# Tuning an antibody Fv against ribosomal protein uL29

The binder covers a mostly helical surface of uL29, a large ribosomal subunit protein from a Thermoproteota archaeon. Glutamates, lysines and arginine sit among leucines here, so the surface offers both charged and hydrophobic partners.

Target: MKVKELRKLSREERLKRLEELRLELIKYRGLFTAGKPPKNVKLLRNLRKEIARILTINREEELKNETKKK

Starting Fv: VH: QVQLQQSGGGSVKPGGSLKLSCSASGFKIKNYTMSWVRQTPEKRLEWVASMHLVEWEDYPDTVKGRFTISRDTVKNIVYLQMSSLRSEDTAMYYCVRPLIGMDYWGQGTTVTVSS VL: DVLLTQTPLSLPVSLGEQASISCRSSQSLLDDDGNTYLEWYLQKPGQSPKLLIYKVSNLESGVPDRFSGSGSGTDFTLKISRVEAEDLGIYYCFQRRDGRFTFGGGTKLEIK

The predicted pose of the binder on its target:
Amino acid sequence: MKVKELRKLSREERLKRLEELRLELIKYRGLFTAGKPPKNVKLLRNLRKEIARILTINREEELKNETKKK
Amino acid sequence: QVQLQQSGGGSVKPGGSLKLSCSASGFKIKNYTMSWVRQTPEKRLEWVASMHLVEWEDYPDTVKGRFTISRDTVKNIVYLQMSSLRSEDTAMYYCVRPLIGMDYWGQGTTVTVSS
Amino acid sequence: DVLLTQTPLSLPVSLGEQASISCRSSQSLLDDDGNTYLEWYLQKPGQSPKLLIYKVSNLESGVPDRFSGSGSGTDFTLKISRVEAEDLGIYYCFQRRDGRFTFGGGTKLEIK
Repeated sequence: MKVKELRKLSREERLKRLEELRLELIKYRGLFTAGKPPKNVKLLRNLRKEIARILTINREEELKNETKKK
Repeated sequence: QVQLQQSGGGSVKPGGSLKLSCSASGFKIKNYTMSWVRQTPEKRLEWVASMHLVEWEDYPDTVKGRFTISRDTVKNIVYLQMSSLRSEDTAMYYCVRPLIGMDYWGQGTTVTVSS
Repeated sequence: DVLLTQTPLSLPVSLGEQASISCRSSQSLLDDDGNTYLEWYLQKPGQSPKLLIYKVSNLESGVPDRFSGSGSGTDFTLKISRVEAEDLGIYYCFQRRDGRFTFGGGTKLEIK
């Protein structure tokens, strides 16, 4: 999911998405350890990128809220 | 608005085949894990297939080798191909977008396997 | 695979009474990330199951606060403080450890 799509989600929806993506990474690492890696490693990189995008968006929202409080 | 619209159910004899369809709107299925869950006449819920974000398919042993999940990300449709059907496969089949908490469920499609 | 055992299978109540439903798992539901992904669903007649509680105790948006979830490890409980007519139906516990979903056998909440 790209940044534009992620910004349309609520914070609650982004946090649920983040947990889902982290569970997918755990599953993938288990497959790799068992010698059954997924066929398309670009999808793993895409998972990591989306996690980073969610964390960035959430941090930006936190900084906006801190500025408003001041 | 997220919606999952299902079709393709019906009655077949044991050993038969059916292909279920689930048309998604309000989101792109390529961005989500998609799953199928069935409810037996006894009201038990059973997971039967998932297509993960990394295009990894997973199935319980009860249907592995007989059921195949697939998707068309252009048409935004998820499929469940069922073959070698048995009477115990009779159920209401739900298409599900299973975020934390089984976030969205289709309306269900009935499959009946009987002589 | 993880087995979930719900008790009771049928729970007759009067409106306004408290209801309590138990879910026991065959193994710990604590995942590698330190979270416990135990969820509760309600299925009303003619409808798809709907989420009530996720991660043991978090109410889904729009769910009344008369619902509460608790538990850890292998033992979990759903409570309804004052049962209303709209609460009737079949309750399922659910787990998603390792992406392989299993459901409890269901508990039918019905009027005495």

All structures and outcomes here are computational predictions, with nothing measured experimentally. Numbering is sequential along each chain. Binder residues carry a VH or VL label, and unlabelled residues belong to the target.

## Trial 1: VH I100D, VL Y37I and VL Y54W

VH Ile100 rests against Glu19, VL Tyr37 against Leu23 and VL Tyr54 against Lys16. Replacing all three ranks lower, and no reliable binding arrangement emerges. An aspartate beside Glu19 and Glu20 is plausibly repelled, though either tyrosine change could also contribute.

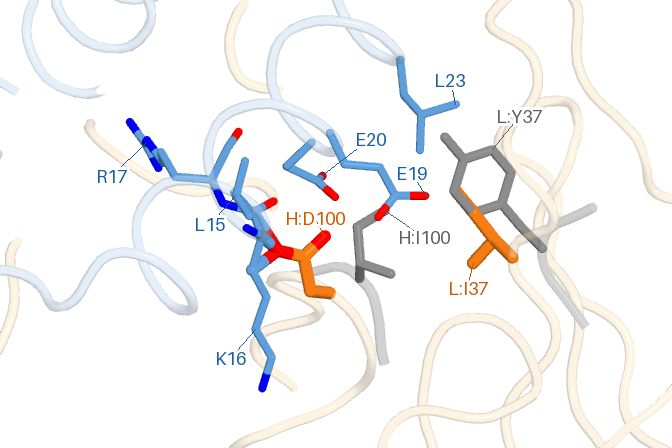
VH I100D and VL Y37I near Lys16, Glu19, Glu20 and Leu23, with old side chains gray, new ones orange and target residues blue. These views use one predicted model apiece and draw its polar contacts as dashes; the description keeps to bonds found in a majority of the models.

## Trial 2: VH L53V, D58E and L99G

VH Leu53 touches Glu24 and Leu47, VH Leu99 touches Glu20, and VH Asp58 has no steady partner. The modelled interaction stays about the same, so the starting Fv remains the working design. VH Glu58 forms a salt bridge with Lys27, but VH Val53 misses Leu47 and VH Gly99 only grazes Glu20. The new charge pair may offset the lost packing.

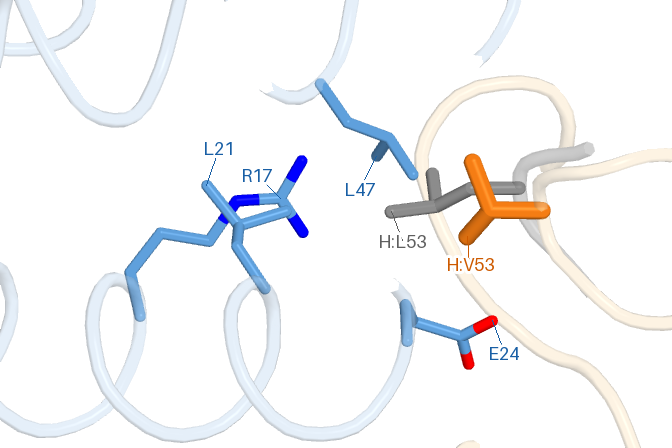
VH L53V with Arg17, Leu21, Glu24 and Leu47.

## Trial 3: VL N35T

VL Asn35, in CDR-L1, just brushes Glu19. Threonine leaves the ranking essentially unchanged and is not kept. Its contact is equally faint, suggesting a peripheral position.

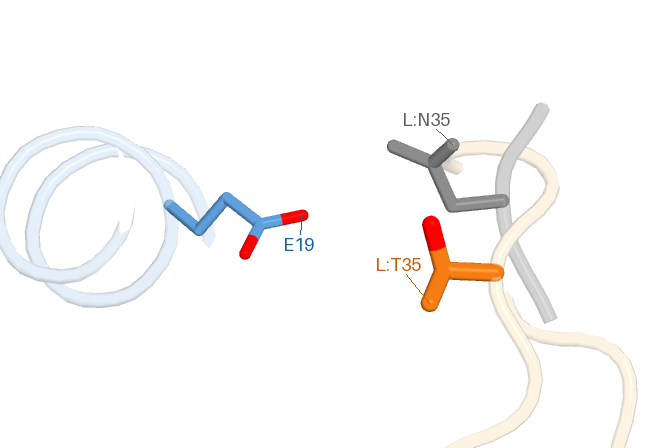
VL N35T beside Glu19.

## Trial 4: VH Y32T

VH Tyr32, in CDR-H1, lies against Met1 and Arg17. This mutation alone is expected to reduce affinity, and the complex can no longer be modelled with confidence. Threonine is probably too short to replace the ring's broad packing surface.

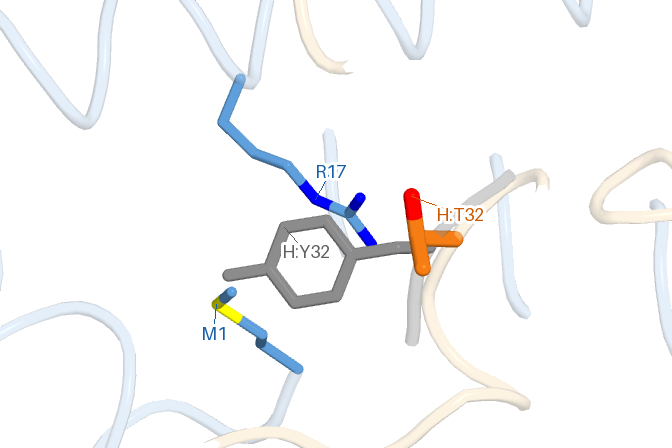
VH Y32T beside Met1 and Arg17.

## Trial 5: VH V54M, VH W56Y and VL K55Y

VH Val54 contacts Leu43 and Leu47, VH Trp56 covers Lys27 and Leu31, and VL Lys55 pairs with Glu19. The combination ranks lower and leaves the binding geometry uncertain. Removing the lysine's salt bridge is a reasonable suspect, but this trial cannot separate the mutations.

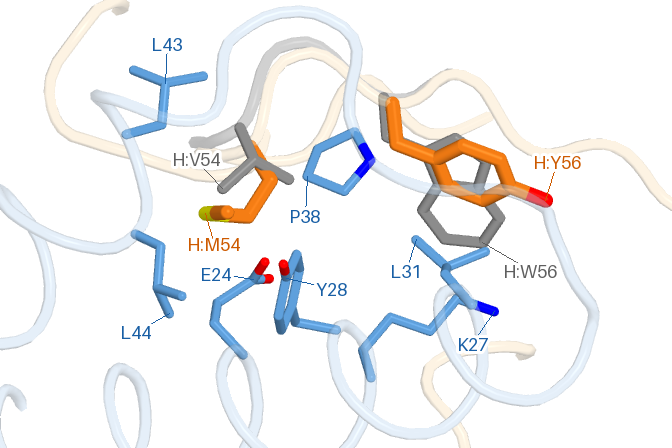
VH V54M and W56Y near Lys27, Tyr28, Leu31 and Leu43.

## Trial 6: VH V54A

Here VH Val54, the CDR-H2 partner of Leu43 and Leu47, shrinks to alanine. Predicted affinity holds roughly steady, and the working design stays. VH Ala54 meets Glu24 and Tyr28 instead, while VH Leu53 reaches Leu21 and VH Trp56 hydrogen-bonds to Glu24. The loop seems to compensate by settling differently.

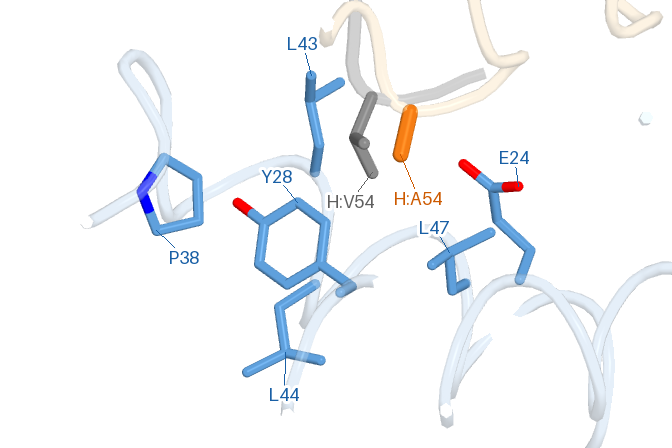
VH V54A among Glu24, Tyr28, Leu43 and Leu47.

## Trial 7: VL D33N

VL Asp33 sits in CDR-L1, in glancing contact with Leu23 and Ile26. With asparagine the modelled interaction gets stronger, and this becomes the working design. VL Asn33 merely skims Ile26, so contacts do not explain the gain. A neutral amide may be easier to accommodate than a charge beside these hydrophobic residues.

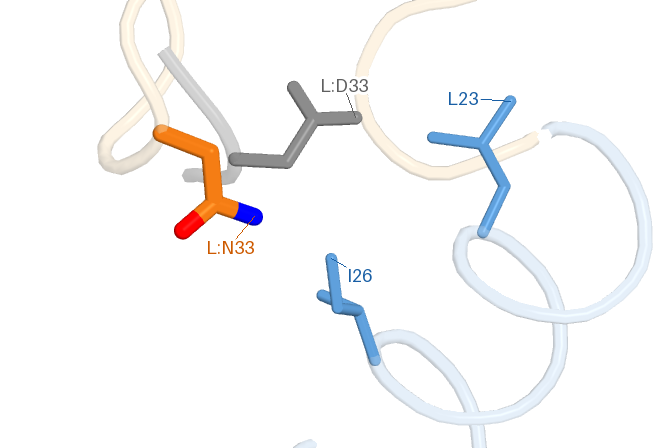
VL D33N beside Leu23 and Ile26.

## Trial 8: VH W56Y

In the working design, VH Trp56 spans Lys27, Leu31 and Pro38. Tyrosine ranks about level and is not adopted. It retains Lys27 and Leu31 but loses Pro38, while CDR-H3 picks up contacts elsewhere. The full tryptophan ring appears dispensable.

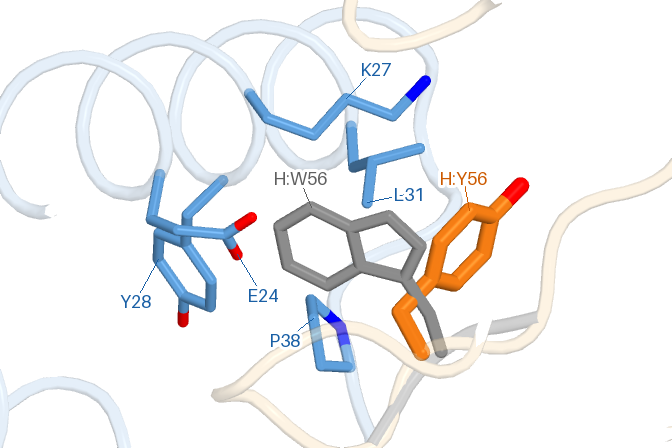
VH W56Y with Lys27, Leu31 and Pro38.

## Trial 9: VH N31D, L53Y and V54I

VH Asn31 touches Met1 and has a backbone hydrogen bond with Arg17. VH Leu53 meets Glu24, and VH Val54 meets Leu43 and Leu47. Little change in affinity is expected, so the set is dropped.

VH Asp31 hydrogen-bonds to the Met1 backbone but approaches the like-charged Glu5. VH Tyr53 reaches Leu47 and hydrogen-bonds to Glu50, while VH Ile54 trades the leucines for Tyr28. Gains and costs may cancel.

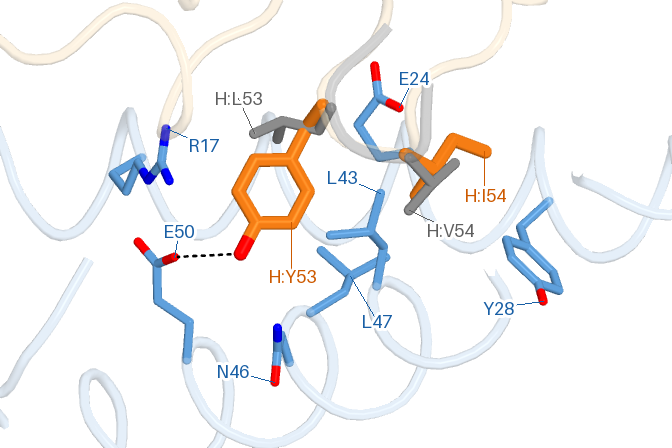
VH L53Y and V54I near Glu24, Tyr28, Leu47 and Glu50.

## Trial 10: VH N31H, W56Y and I100L

These mutations replace VH Asn31 at Met1 and Arg17, VH Trp56 at Lys27, Leu31 and Pro38, and VH Ile100 at Glu19. The ranking hardly moves, and none is carried forward. The replacements keep all those partners except Pro38, which probably explains the tolerance.

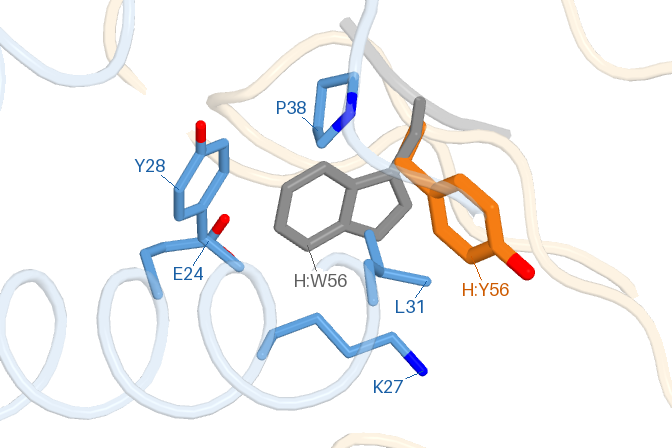
VH W56Y near Lys27, Tyr28, Leu31 and Pro38.

## Trial 11: VH K30D, L53I and V54I

VH Lys30 has no lasting target contact, VH Leu53 leans on Glu24, and VH Val54 sits against Leu43 and Leu47. Together the mutations are expected to enhance affinity, and all enter the working design.

Both isoleucines make backbone hydrogen bonds to Glu24, and VH Ile54 fits against Lys27, Tyr28 and Leu47. Their branched side chains may hold the loop with its backbone facing the carboxylate. VH Asp30 still lacks a partner, although a longer-range electrostatic contribution is possible.

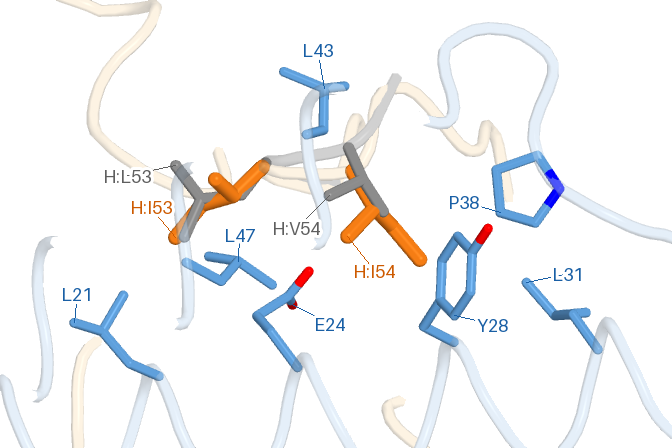
VH L53I and V54I with Glu24, Tyr28 and Leu47.

## Trial 12: VH Y32R, VH I100L and VL R96K

VH Tyr32 touches Met1, and VL Arg96 forms a salt bridge with Glu20. VH Ile100 contacts Glu19 and Leu23, with a backbone hydrogen bond to Glu20. The modelled interaction gets weaker, and the set is discarded.

VH Arg32 pairs with Glu20 but lies near the positive Arg17. VH Leu100 loses the backbone bond and VL Lys96 loses the salt bridge. Repulsion and these losses probably outweigh the new pairing.

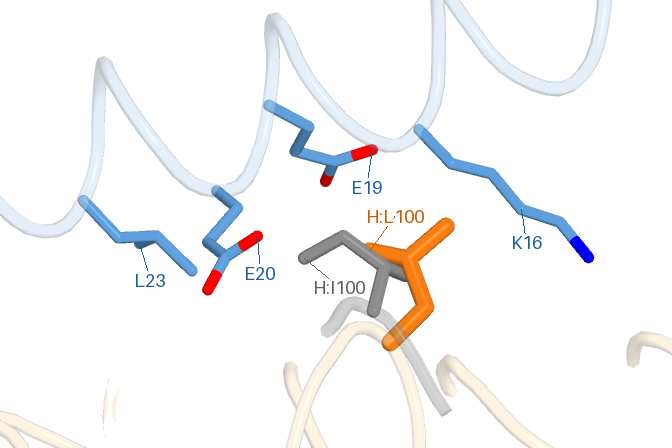
VH I100L among Lys16, Glu19, Glu20 and Leu23.

## Trial 13: VH Y32E, T33A and L99R

VH Tyr32 contacts Met1, VH Thr33 hydrogen-bonds to Glu24, and VH Leu99 lies against Glu20. This variant ranks lower than the working design.

VH Glu32 pairs with Arg17 but sits near Glu20, and VH Arg99 does the reverse. With opposite target charges so close together, attraction to one seems to bring repulsion from the other. VH Ala33 also gives up the Glu24 hydrogen bond, another possible cost.

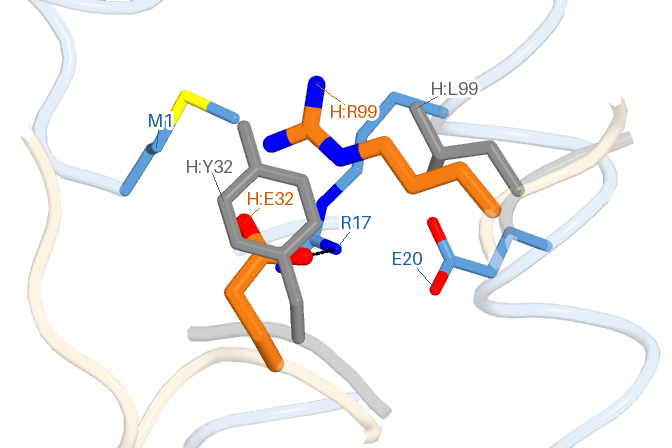
VH Y32E and L99R with Met1, Arg17 and Glu20.

## Trial 14: VH W56V, VH P98G, VH M102F and VL R100S

VH Trp56 now touches Leu31 and Lys36, VH Pro98 grazes Glu20, and neither VH Met102 nor VL Arg100 has a steady partner. The variant ranks higher and becomes the working design.

VH Val56 nestles against Leu31 and Pro38, while the other new residues make no consistent contact. The unchanged VH Leu99 gains a backbone hydrogen bond to Glu20 and packing with Leu23 and Glu24, although VL Arg96 loses its salt bridge. Replacing proline with glycine may let CDR-H3 settle closer, but no single mutation can take the credit.

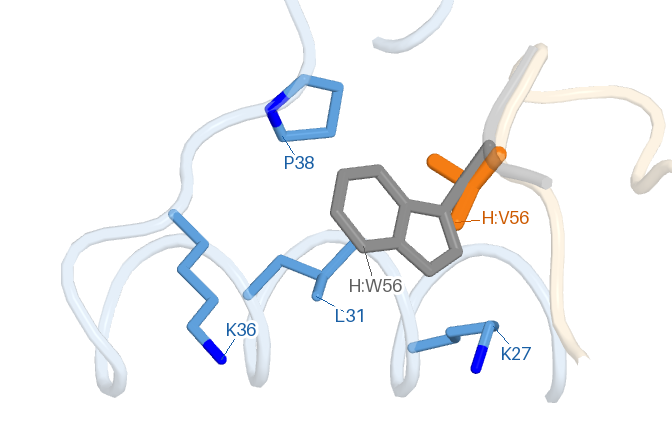
VH W56V near Lys27, Leu31, Lys36 and Pro38.

## Trial 15: VH Y32F, VH H52Q, VL Y37N and VL R96A

VH Tyr32 touches Met1, and VH His52 hydrogen-bonds to Glu24 while contacting Lys27. VL Tyr37 hydrogen-bonds to Glu19 and covers Leu23, which VL Arg96 only brushes. The modelled interaction gets much weaker, so the working design stands.

VH Phe32 keeps Met1, but VH Gln52 loses the hydrogen bond, VL Asn37 scarcely reaches its partners, and VL Ala96 has none. VH Leu99 also loses its bond to Glu20. Loosening the hold on all three glutamates likely explains the large drop.

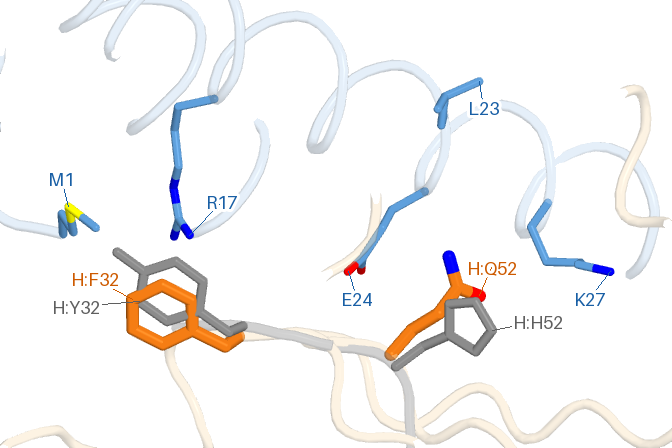
VH H52Q and Y32F with Met1, Arg17, Glu24 and Lys27.

## What the predictions favor

The best design comes from trial 14 and ranks far higher than the start, with a confidently predicted interface. It carries VH K30D, L53I, V54I, W56V, P98G and M102F, plus VL D33N and R100S.

Final Fv: VH: QVQLQQSGGGSVKPGGSLKLSCSASGFKIDNYTMSWVRQTPEKRLEWVASMHIIEVEDYPDTVKGRFTISRDTVKNIVYLQMSSLRSEDTAMYYCVRGLIGFDYWGQGTTVTVSS VL: DVLLTQTPLSLPVSLGEQASISCRSSQSLLDDNGNTYLEWYLQKPGQSPKLLIYKVSNLESGVPDRFSGSGSGTDFTLKISRVEAEDLGIYYCFQRRDGSFTFGGGTKLEIK

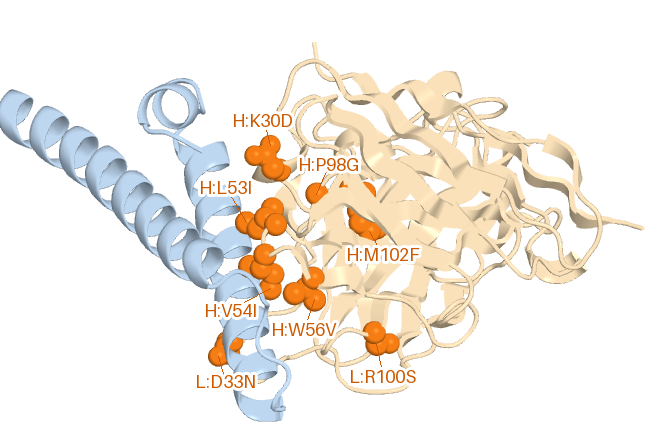
The final complex, with the target pale blue, the binder pale orange and side chains that differ from the start as orange spheres.

The predictions favor hydrogen bonds to the target's glutamates, surrounded by hydrophobic packing. VH Thr33, VH His52 and the backbone of VH Ile53 hold Glu24. The aliphatic VH Leu99 and VH Ile100 offer their backbones to Glu20 and cover Leu23, while VL Tyr37 engages Glu19. Salt bridges link VL Lys55 to Glu19, VL Glu60 to Lys16 and VH Asp58 to Lys27.

VH positions 53, 54 and 56 tolerate several sizes, with branched aliphatic residues in the best combination. The models also prefer tyrosine at VH 32 and neutral asparagine over aspartate at VL 33.

They argue against a short side chain at VH 32. More tentatively, since the evidence comes from combined mutations, they disfavor added charges beside Arg17 and Glu20, an acid at VH 100, and removing the side chains that bond to Glu19 and Glu24.